# Nanobody variants against a transposon-related protein from Burkholderiales

The target is a Burkholderiales protein annotated as an element of external origin with a transposon-related function.

Target sequence, possibly a single domain: MDPFADAWSVIEGWLIAEPGVSANELMDRLARMIPDAYAKKAQLRTLQRRVKAWRVERVKEMVLGSLRKHAATPTEA

Starting nanobody (VHH), numbered sequentially along the chain: QVQLQESGGGLVQAGGSLRLSCTTSGFTSSIAILSWFRQAPGEEREFVGRIFLIDDTIRYADSVKGRFTISRDNAKNTFYLQMNSLKTEDTAVYYCAAGDEIRFKEYWGQGTQVTVSS

Here is the predicted structure of the unmutated complex.
């Protein structure tokens, strides 16, 4: 099971608010907020992969959303 | 600056029920996670359950699944642990904890004693 599944809503909020935040910083925050689950900072590689995958998918969604808006309003100013 | 106060602990016979409350106050807008932990004398603190506030996802420790239920009352800033089918091994001090997604830290209450007699 994904060790970040339950905390993902918090992680996603940080990713949206801070597009450049590193997985290392996210792991540090999780260790401070949820030390029973993350104090050892195990699974950093897994978090790195999840963050990279999320960012790739976010870019795809933005591109698809922009294409769908050709007939509505321009959002790429 | 979040304050947590647990209440509702006490003495109960095995098979009985108790409801614990955790009232939150202070600067609570950045709290994203509320958790229950417990600690028996001479033991390490044990995770009991938690709720993630953005989507109400709830997780329980295996030892309490099916017997304990987490809920909350938005209007009262209160977080509950309903404990049913209590066993003597549930005897512990129960703590409420809050995870702050902006300050990146965990706040703790003072704890409430639950004693389950056979």
């Amino acid at each position: 099971m994904d060790p970040f599944a339950d905390a993902w809503s918090v992680i996603e909020g940080w990713l949206i608010a801070e597009p450049g935040v590193s997985a290392n910083e996210l792991m540090d925050r999780l260790a401070r907020m949820i030390p029973d689950a993350y104090a050892k900072k195990a699974q950093l590689r897994t978090l790195q992969r999840r963050v990279k995958a999320w960012r790739v998918e976010r870019v795809k969604e933005m591109v698809l959303g922009s294409l769908r808006k050709h007939a509505a309003t321009p959002t790429e100013a | 600056q979040v304050q947590l106060q647990e209440s509702g602990g006490g003495l109960v016979q095995a098979g009985g029920s108790l409801r614990l409350s955790c009232t939150t106050s202070g600067f609570t807008s950045s709290i994203a996670i509320l958790s229950w932990f417990r600690q028996a004398p001479g033991e390490e603190r044990e995770f009991v359950g938690r709720i993630f506030l953005i989507d109400d996802t709830i997780r329980y420790a295996d030892s309490v699944k099916g017997r304990f239920t987490i809920s909350r009352d938005n209007a009262k800033n209160t977080f509950y642990l309903q404990m049913n089918s209590l066993k003597t091994e549930d005897t512990a001090v129960y703590y409420c904890a809050a995870g702050d997604e902006i300050r990146f830290k965990e706040y703790w209450g003072q704890g409430t004693q639950v004693t389950v007699s056979s």

The structures and every shift in binding described here are predictions, not measurements.

## CDR2 beside target D6

Round 1 combines F52→Q and R59→H in the binder's CDR2, and the variant scores below the starting design, its parent. In the parent, F52 rests against target D6, A7 and I34, while R59 forms a salt bridge with D6. The variant cannot be placed reliably on the target. Losing either the aromatic ring or the positive charge could be responsible.

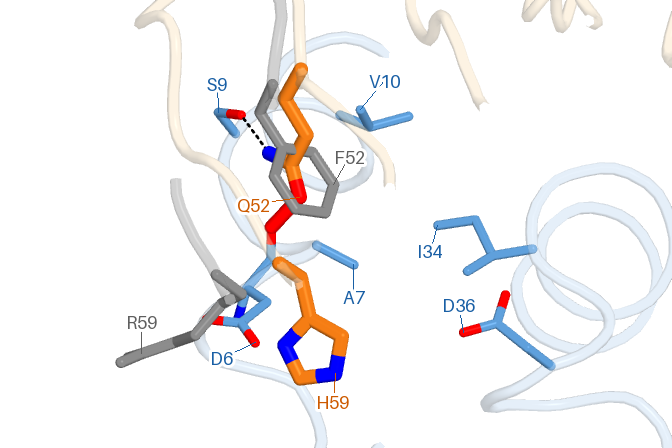
F52→Q and R59→H, with old side chains in gray, new ones in orange, and target residues including D6, A7 and I34 in blue. Here and below, any dashes link polar atoms that lie close in one sampled model; the text goes by what most predictions agree on, which may be fewer bonds.

## CDR3 beside target W14, R29 and R32

In round 2, F104→Y is expected to enhance affinity greatly. Both rings lie against target W14, R29 and R32, but tyrosine adds a hydrogen bond to R29. Elsewhere, binder I54 gains contact with target V10, and binder E101 loses its packing against W14. Tyrosine probably suits this patch because it offers a flat face to the tryptophan and arginines along with a polar tip. This variant becomes the parent.

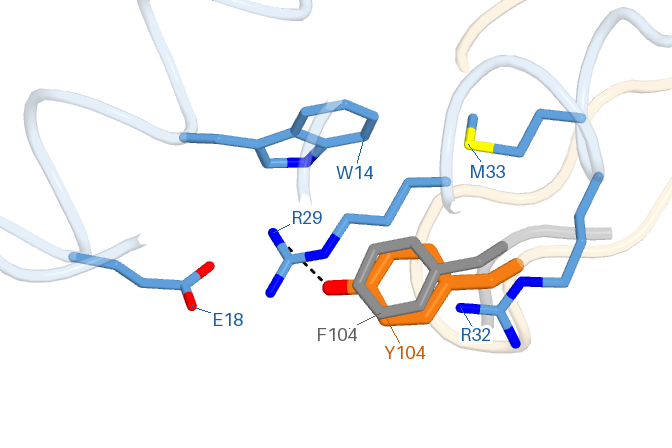
F104→Y beside target W14, R29 and R32.

## CDR1 and CDR2 around target D6, V10 and I34

Round 3 pairs F52→I with T57→K, for a predicted loss. Isoleucine gives up the ring's packing against target D6, A7 and I34 and only grazes D6, S9 and V10. Lysine keeps the threonine's contact with D6 and adds a hydrogen bond to the backbone of target A5, which is apparently too little to compensate.

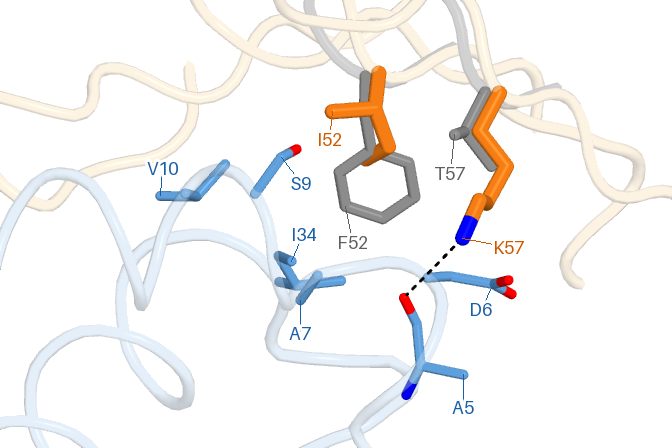
F52→I and T57→K near target A5, D6, A7 and I34.

Made alone in round 4, F52→I also scores below the parent. The side chain again makes only glancing contact with target D6, S9 and V10. Hydrophobicity therefore seems insufficient at binder position 52, where the broad ring reaches target A7 and I34 and the smaller, branched isoleucine does not.

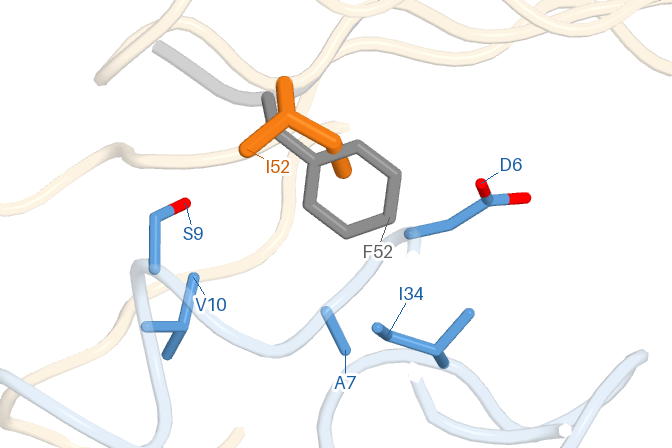
F52→I with target D6, A7, S9, V10 and I34.

Round 5 introduces I33→V in CDR1 and I54→R in CDR2, which together are expected to help. Valine stays against target I34 but no longer packs against M33. Arginine covers target S9 and V10 as isoleucine does, and binder E101 regains its packing against target W14. Arginine may pack through its aliphatic stem while leaving its charge in water, but the contacts do not clearly explain the gain, and neither change is tested alone. Both join Y104 in the new parent.

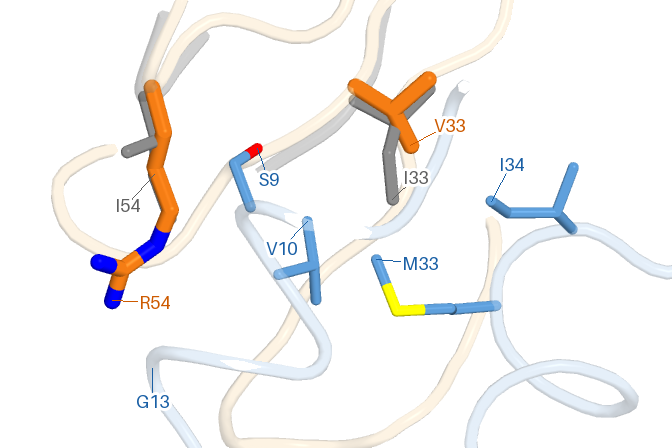
I33→V and I54→R near target S9, V10, M33 and I34.

## CDR3 across target W14, R32 and M33

Y104→T, in round 6, brings a large predicted loss. Threonine still touches target R29 and makes a hydrogen bond to R32, but the packing against W14 and R32 and the hydrogen bond to R29 are gone. Binder D55 also loses contact with target S9. A hydroxyl on a short side chain appears to be no substitute for a ring that spans the patch.

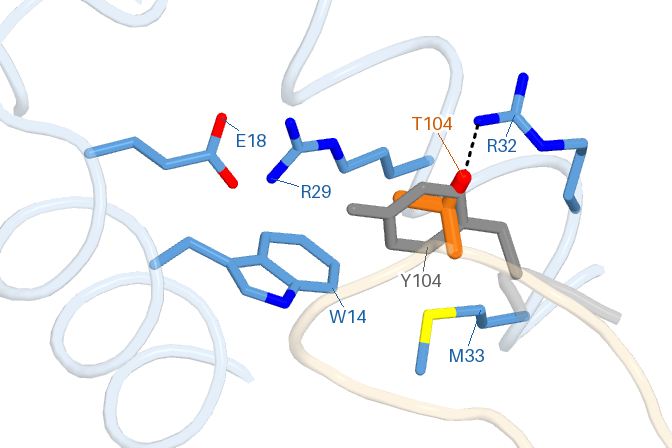
Y104→T beside target W14, R29 and R32.

With K105→S, round 7 scores about level with the parent, which is retained. Lysine and serine alike only brush target R32 and M33. Neither the length nor the positive charge of binder K105 seems to contribute much.

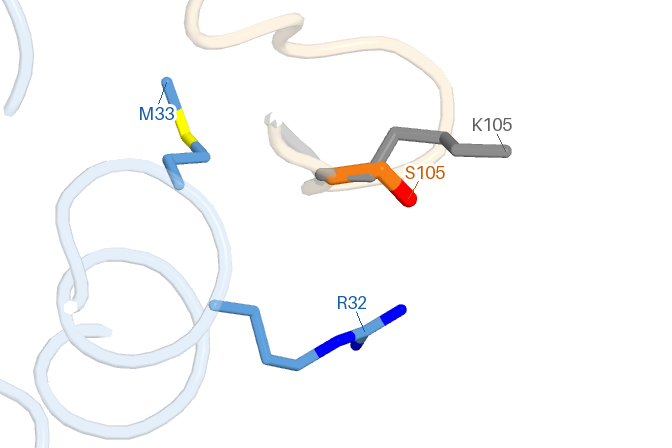
K105→S next to target R32 and M33.

In round 8, E101→I is expected to reduce affinity. The parent's glutamate lies against target W14 and M33 and has a backbone hydrogen bond with W14. Isoleucine keeps that packing and reaches target V10, while binder R50 gains contact with target I34, but the hydrogen bond disappears. One possibility is that branching close to the backbone disturbs the loop's fit and costs more than the added nonpolar contact returns.

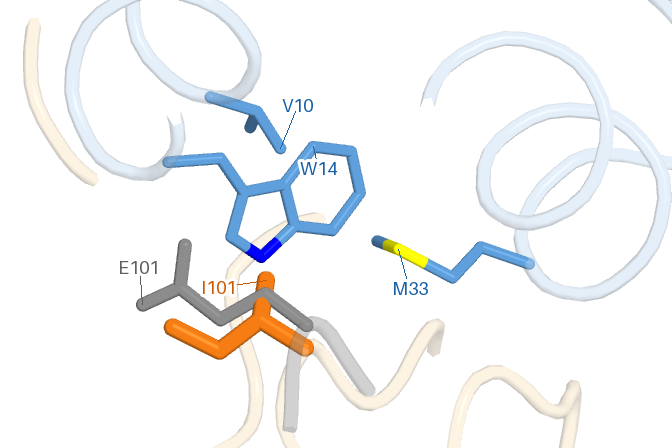
E101→I with target V10, W14 and M33.

Round 9 combines D100→P with Y104→V and scores far below the parent. Binder D100 has only marginal contact with target M33, whereas Y104 engages target W14, R29 and R32. No dependable bound arrangement emerges for the variant. Valine lacks both the ring and the hydroxyl, and proline may constrain the CDR3 backbone, but their effects cannot be separated here.

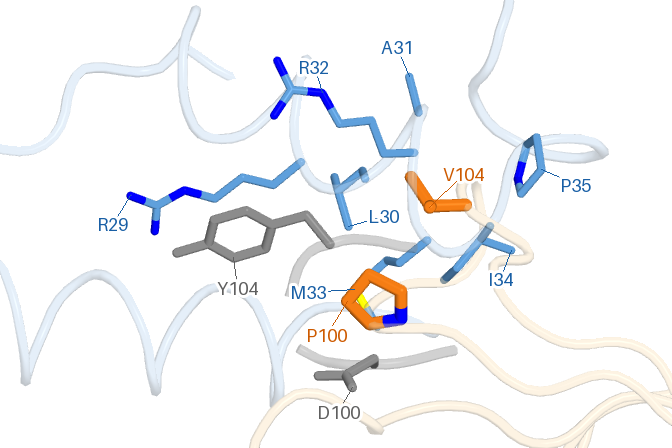
D100→P and Y104→V, laid onto the parent's pose near target R29, R32 and M33.

## CDR2 against target A7 and I34

Round 10 makes F52→I in the parent that now carries V33 and R54, and the change is again expected to hurt. As before, packing against target D6, A7 and I34 gives way to light contact with D6, S9 and V10. The preference for phenylalanine thus persists with different residues at binder positions 33 and 54.

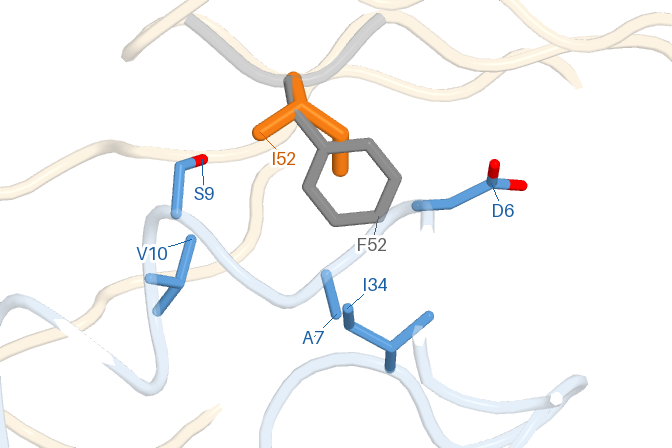
F52→I near target D6, A7, S9, V10 and I34.

F52→D, in round 11, is expected to reduce affinity sharply. The variant's position on the target is too uncertain to assign contacts. Aspartate removes the ring that covers target A7 and I34, and it would put a negative charge beside target D6. Lost packing compounded by repulsion could explain why it fares worse than isoleucine.

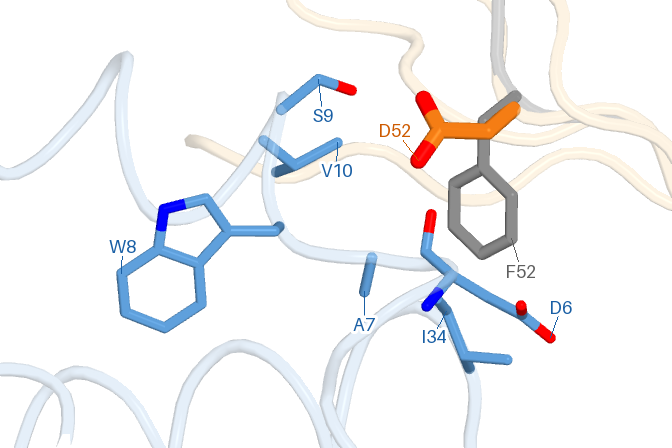
F52→D, laid onto the parent's pose beside target D6, A7 and I34.

## CDR2 and CDR3 along the two target helices

Round 12 brings together D55→E and E101→T, and the result is a predicted loss. Binder E55 keeps the aspartate's contact with target S9 and adds hydrogen bonds to its side chain and backbone. Binder T101 preserves the backbone hydrogen bond with target W14 and the packing against W14 and M33, and it also reaches V10. Binder R50 picks up target I34. These contacts do not account for the loss. Threonine shares isoleucine's branching near the backbone, but either change could be at fault.

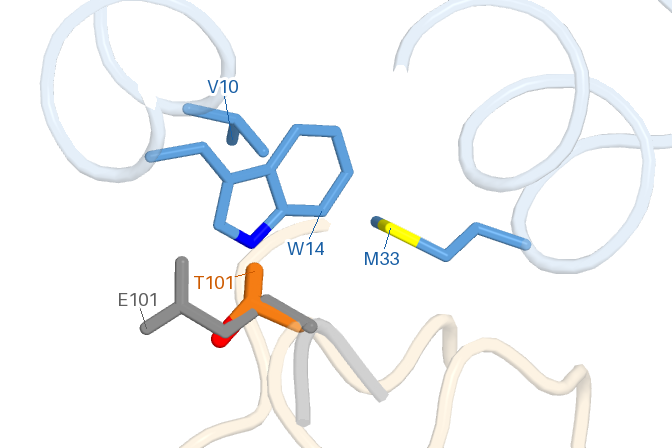
E101→T with target V10, W14 and M33.

In round 13, T57→L with Y104→G scores below the parent. Leucine sits against target D6, as threonine does. Glycine leaves only a backbone hydrogen bond with target R32 in place of the tyrosine's contacts with W14, R29 and R32, and binder E101 loses its packing against target M33. The missing ring is a plausible cause. The loss is milder than with Y104→T, however, so side-chain size alone does not order these variants.

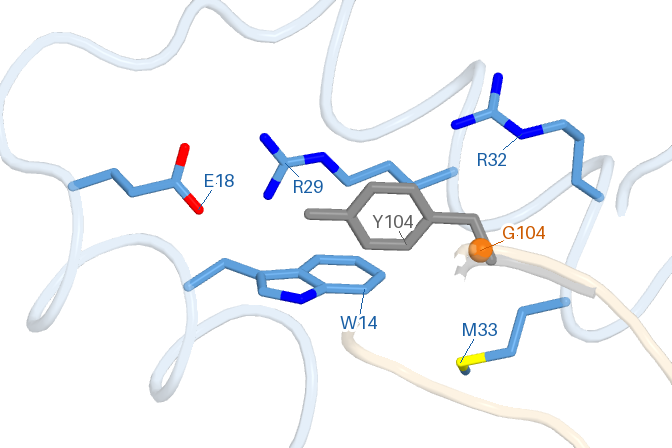
Y104→G beside target W14, R29, R32 and M33.

Round 14 couples G99→Y with Y104→G, a pair expected to hurt severely. Binder G99 scarcely reaches target M33, whereas Y99 lies against W14, R32 and M33. G104 again has only a backbone hydrogen bond with target R32, so neither position engages R29.

The binder also shifts on the target. Its framework F37 moves from target D36 to P35, its F47 meets D36, and its R50 meets I34. Meanwhile, binder V33 and D55 lose target I34 and S9, respectively. A tyrosine elsewhere in CDR3 apparently does not stand in for Y104, perhaps because accommodating it displaces the other loops.

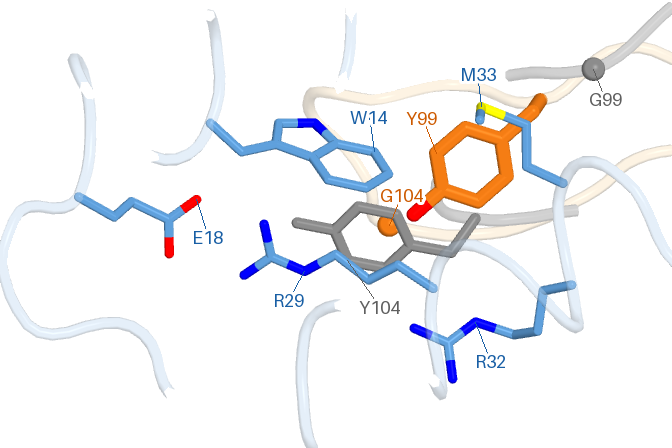
G99→Y and Y104→G near target W14, R29, R32 and M33.

## CDR3 around target M33

For K105→E in round 15, the predicted loss is large. The lysine only skims target R32 and M33, and the variant yields no trustworthy model of the complex. Because serine is tolerated here, the added negative charge is a likelier cause than the removal of lysine. The neighboring binder E106 already sits close to target D36, and another carboxylate might worsen that repulsion, although the contacts do not establish this.

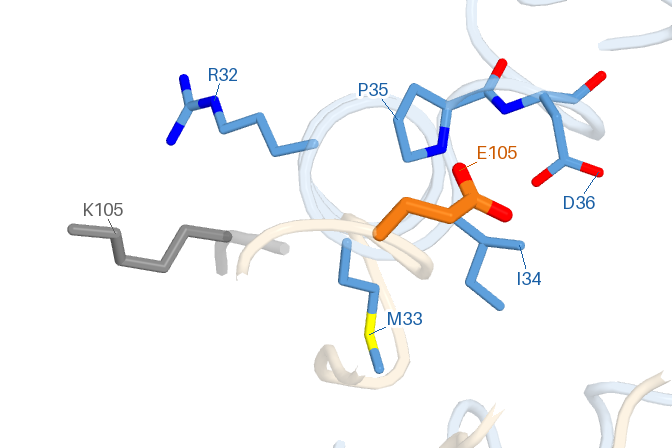
K105→E, laid onto the parent's pose near target R32, M33 and D36.

In round 16, E101→M is expected to leave affinity about unchanged, and the parent keeps E101. Methionine preserves the packing against target W14 and M33 and the backbone hydrogen bond with W14, while adding contact with V10. Binder R54 gains a hydrogen bond to the backbone of target S9. The charge at binder position 101 thus seems dispensable. What glutamate and methionine share, and isoleucine and threonine lack, is a long, flexible side chain with no branch near the backbone.

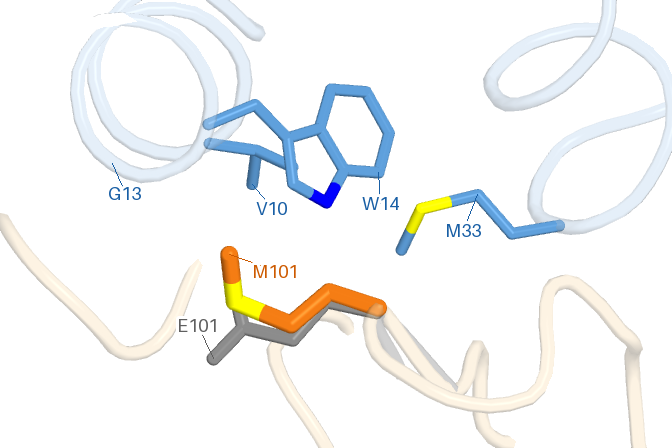
E101→M with target V10, G13, W14 and M33.

## The whole interface

The best design is the round 5 variant, which carries I33→V, I54→R and F104→Y. It scores far above the starting design, and its interface is modelled with confidence.

Final sequence: QVQLQESGGGLVQAGGSLRLSCTTSGFTSSIAVLSWFRQAPGEEREFVGRIFLRDDTIRYADSVKGRFTISRDNAKNTFYLQMNSLKTEDTAVYYCAAGDEIRYKEYWGQGTQVTVSS

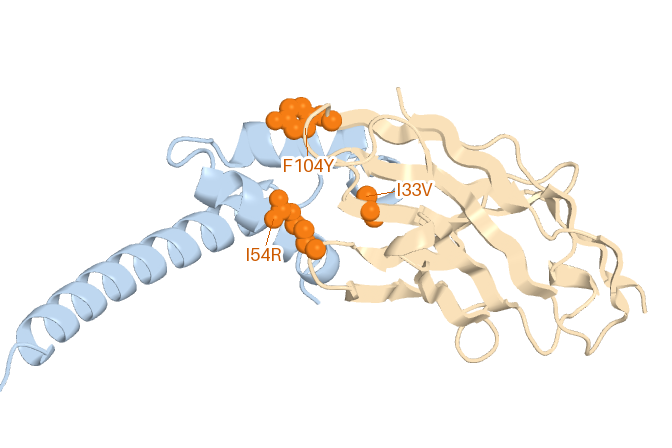
The whole final complex, with the target in pale blue, the binder in pale orange, and the I33→V, I54→R and F104→Y side chains as orange spheres.

The predictions favor a binder with two aromatic anchors. Tyrosine at position 104 spans target W14, R29 and R32 and forms a hydrogen bond to R29, while phenylalanine at 52 covers target D6, A7 and I34. Position 101 does best with a long, flexible residue, glutamate or methionine, against target W14 and M33. Binder V33 and R54 are favored as a pair, with V33 against target I34 and R54 against S9 and V10. Salt bridges from binder R50 to target D36 and from binder R59 to target D6 are retained, although no variant isolates their contributions.

The predictions disfavor smaller, nonaromatic residues at binder positions 52 and 104, and acidic residues at 52 and 105, even though 105 hardly meets the target and accepts serine. They also weigh against isoleucine, and possibly threonine, at 101, and against moving the tyrosine from 104 to 99. Added contacts alone are an unreliable guide on this target, since several variants gain packing or hydrogen bonds with no predicted gain in affinity.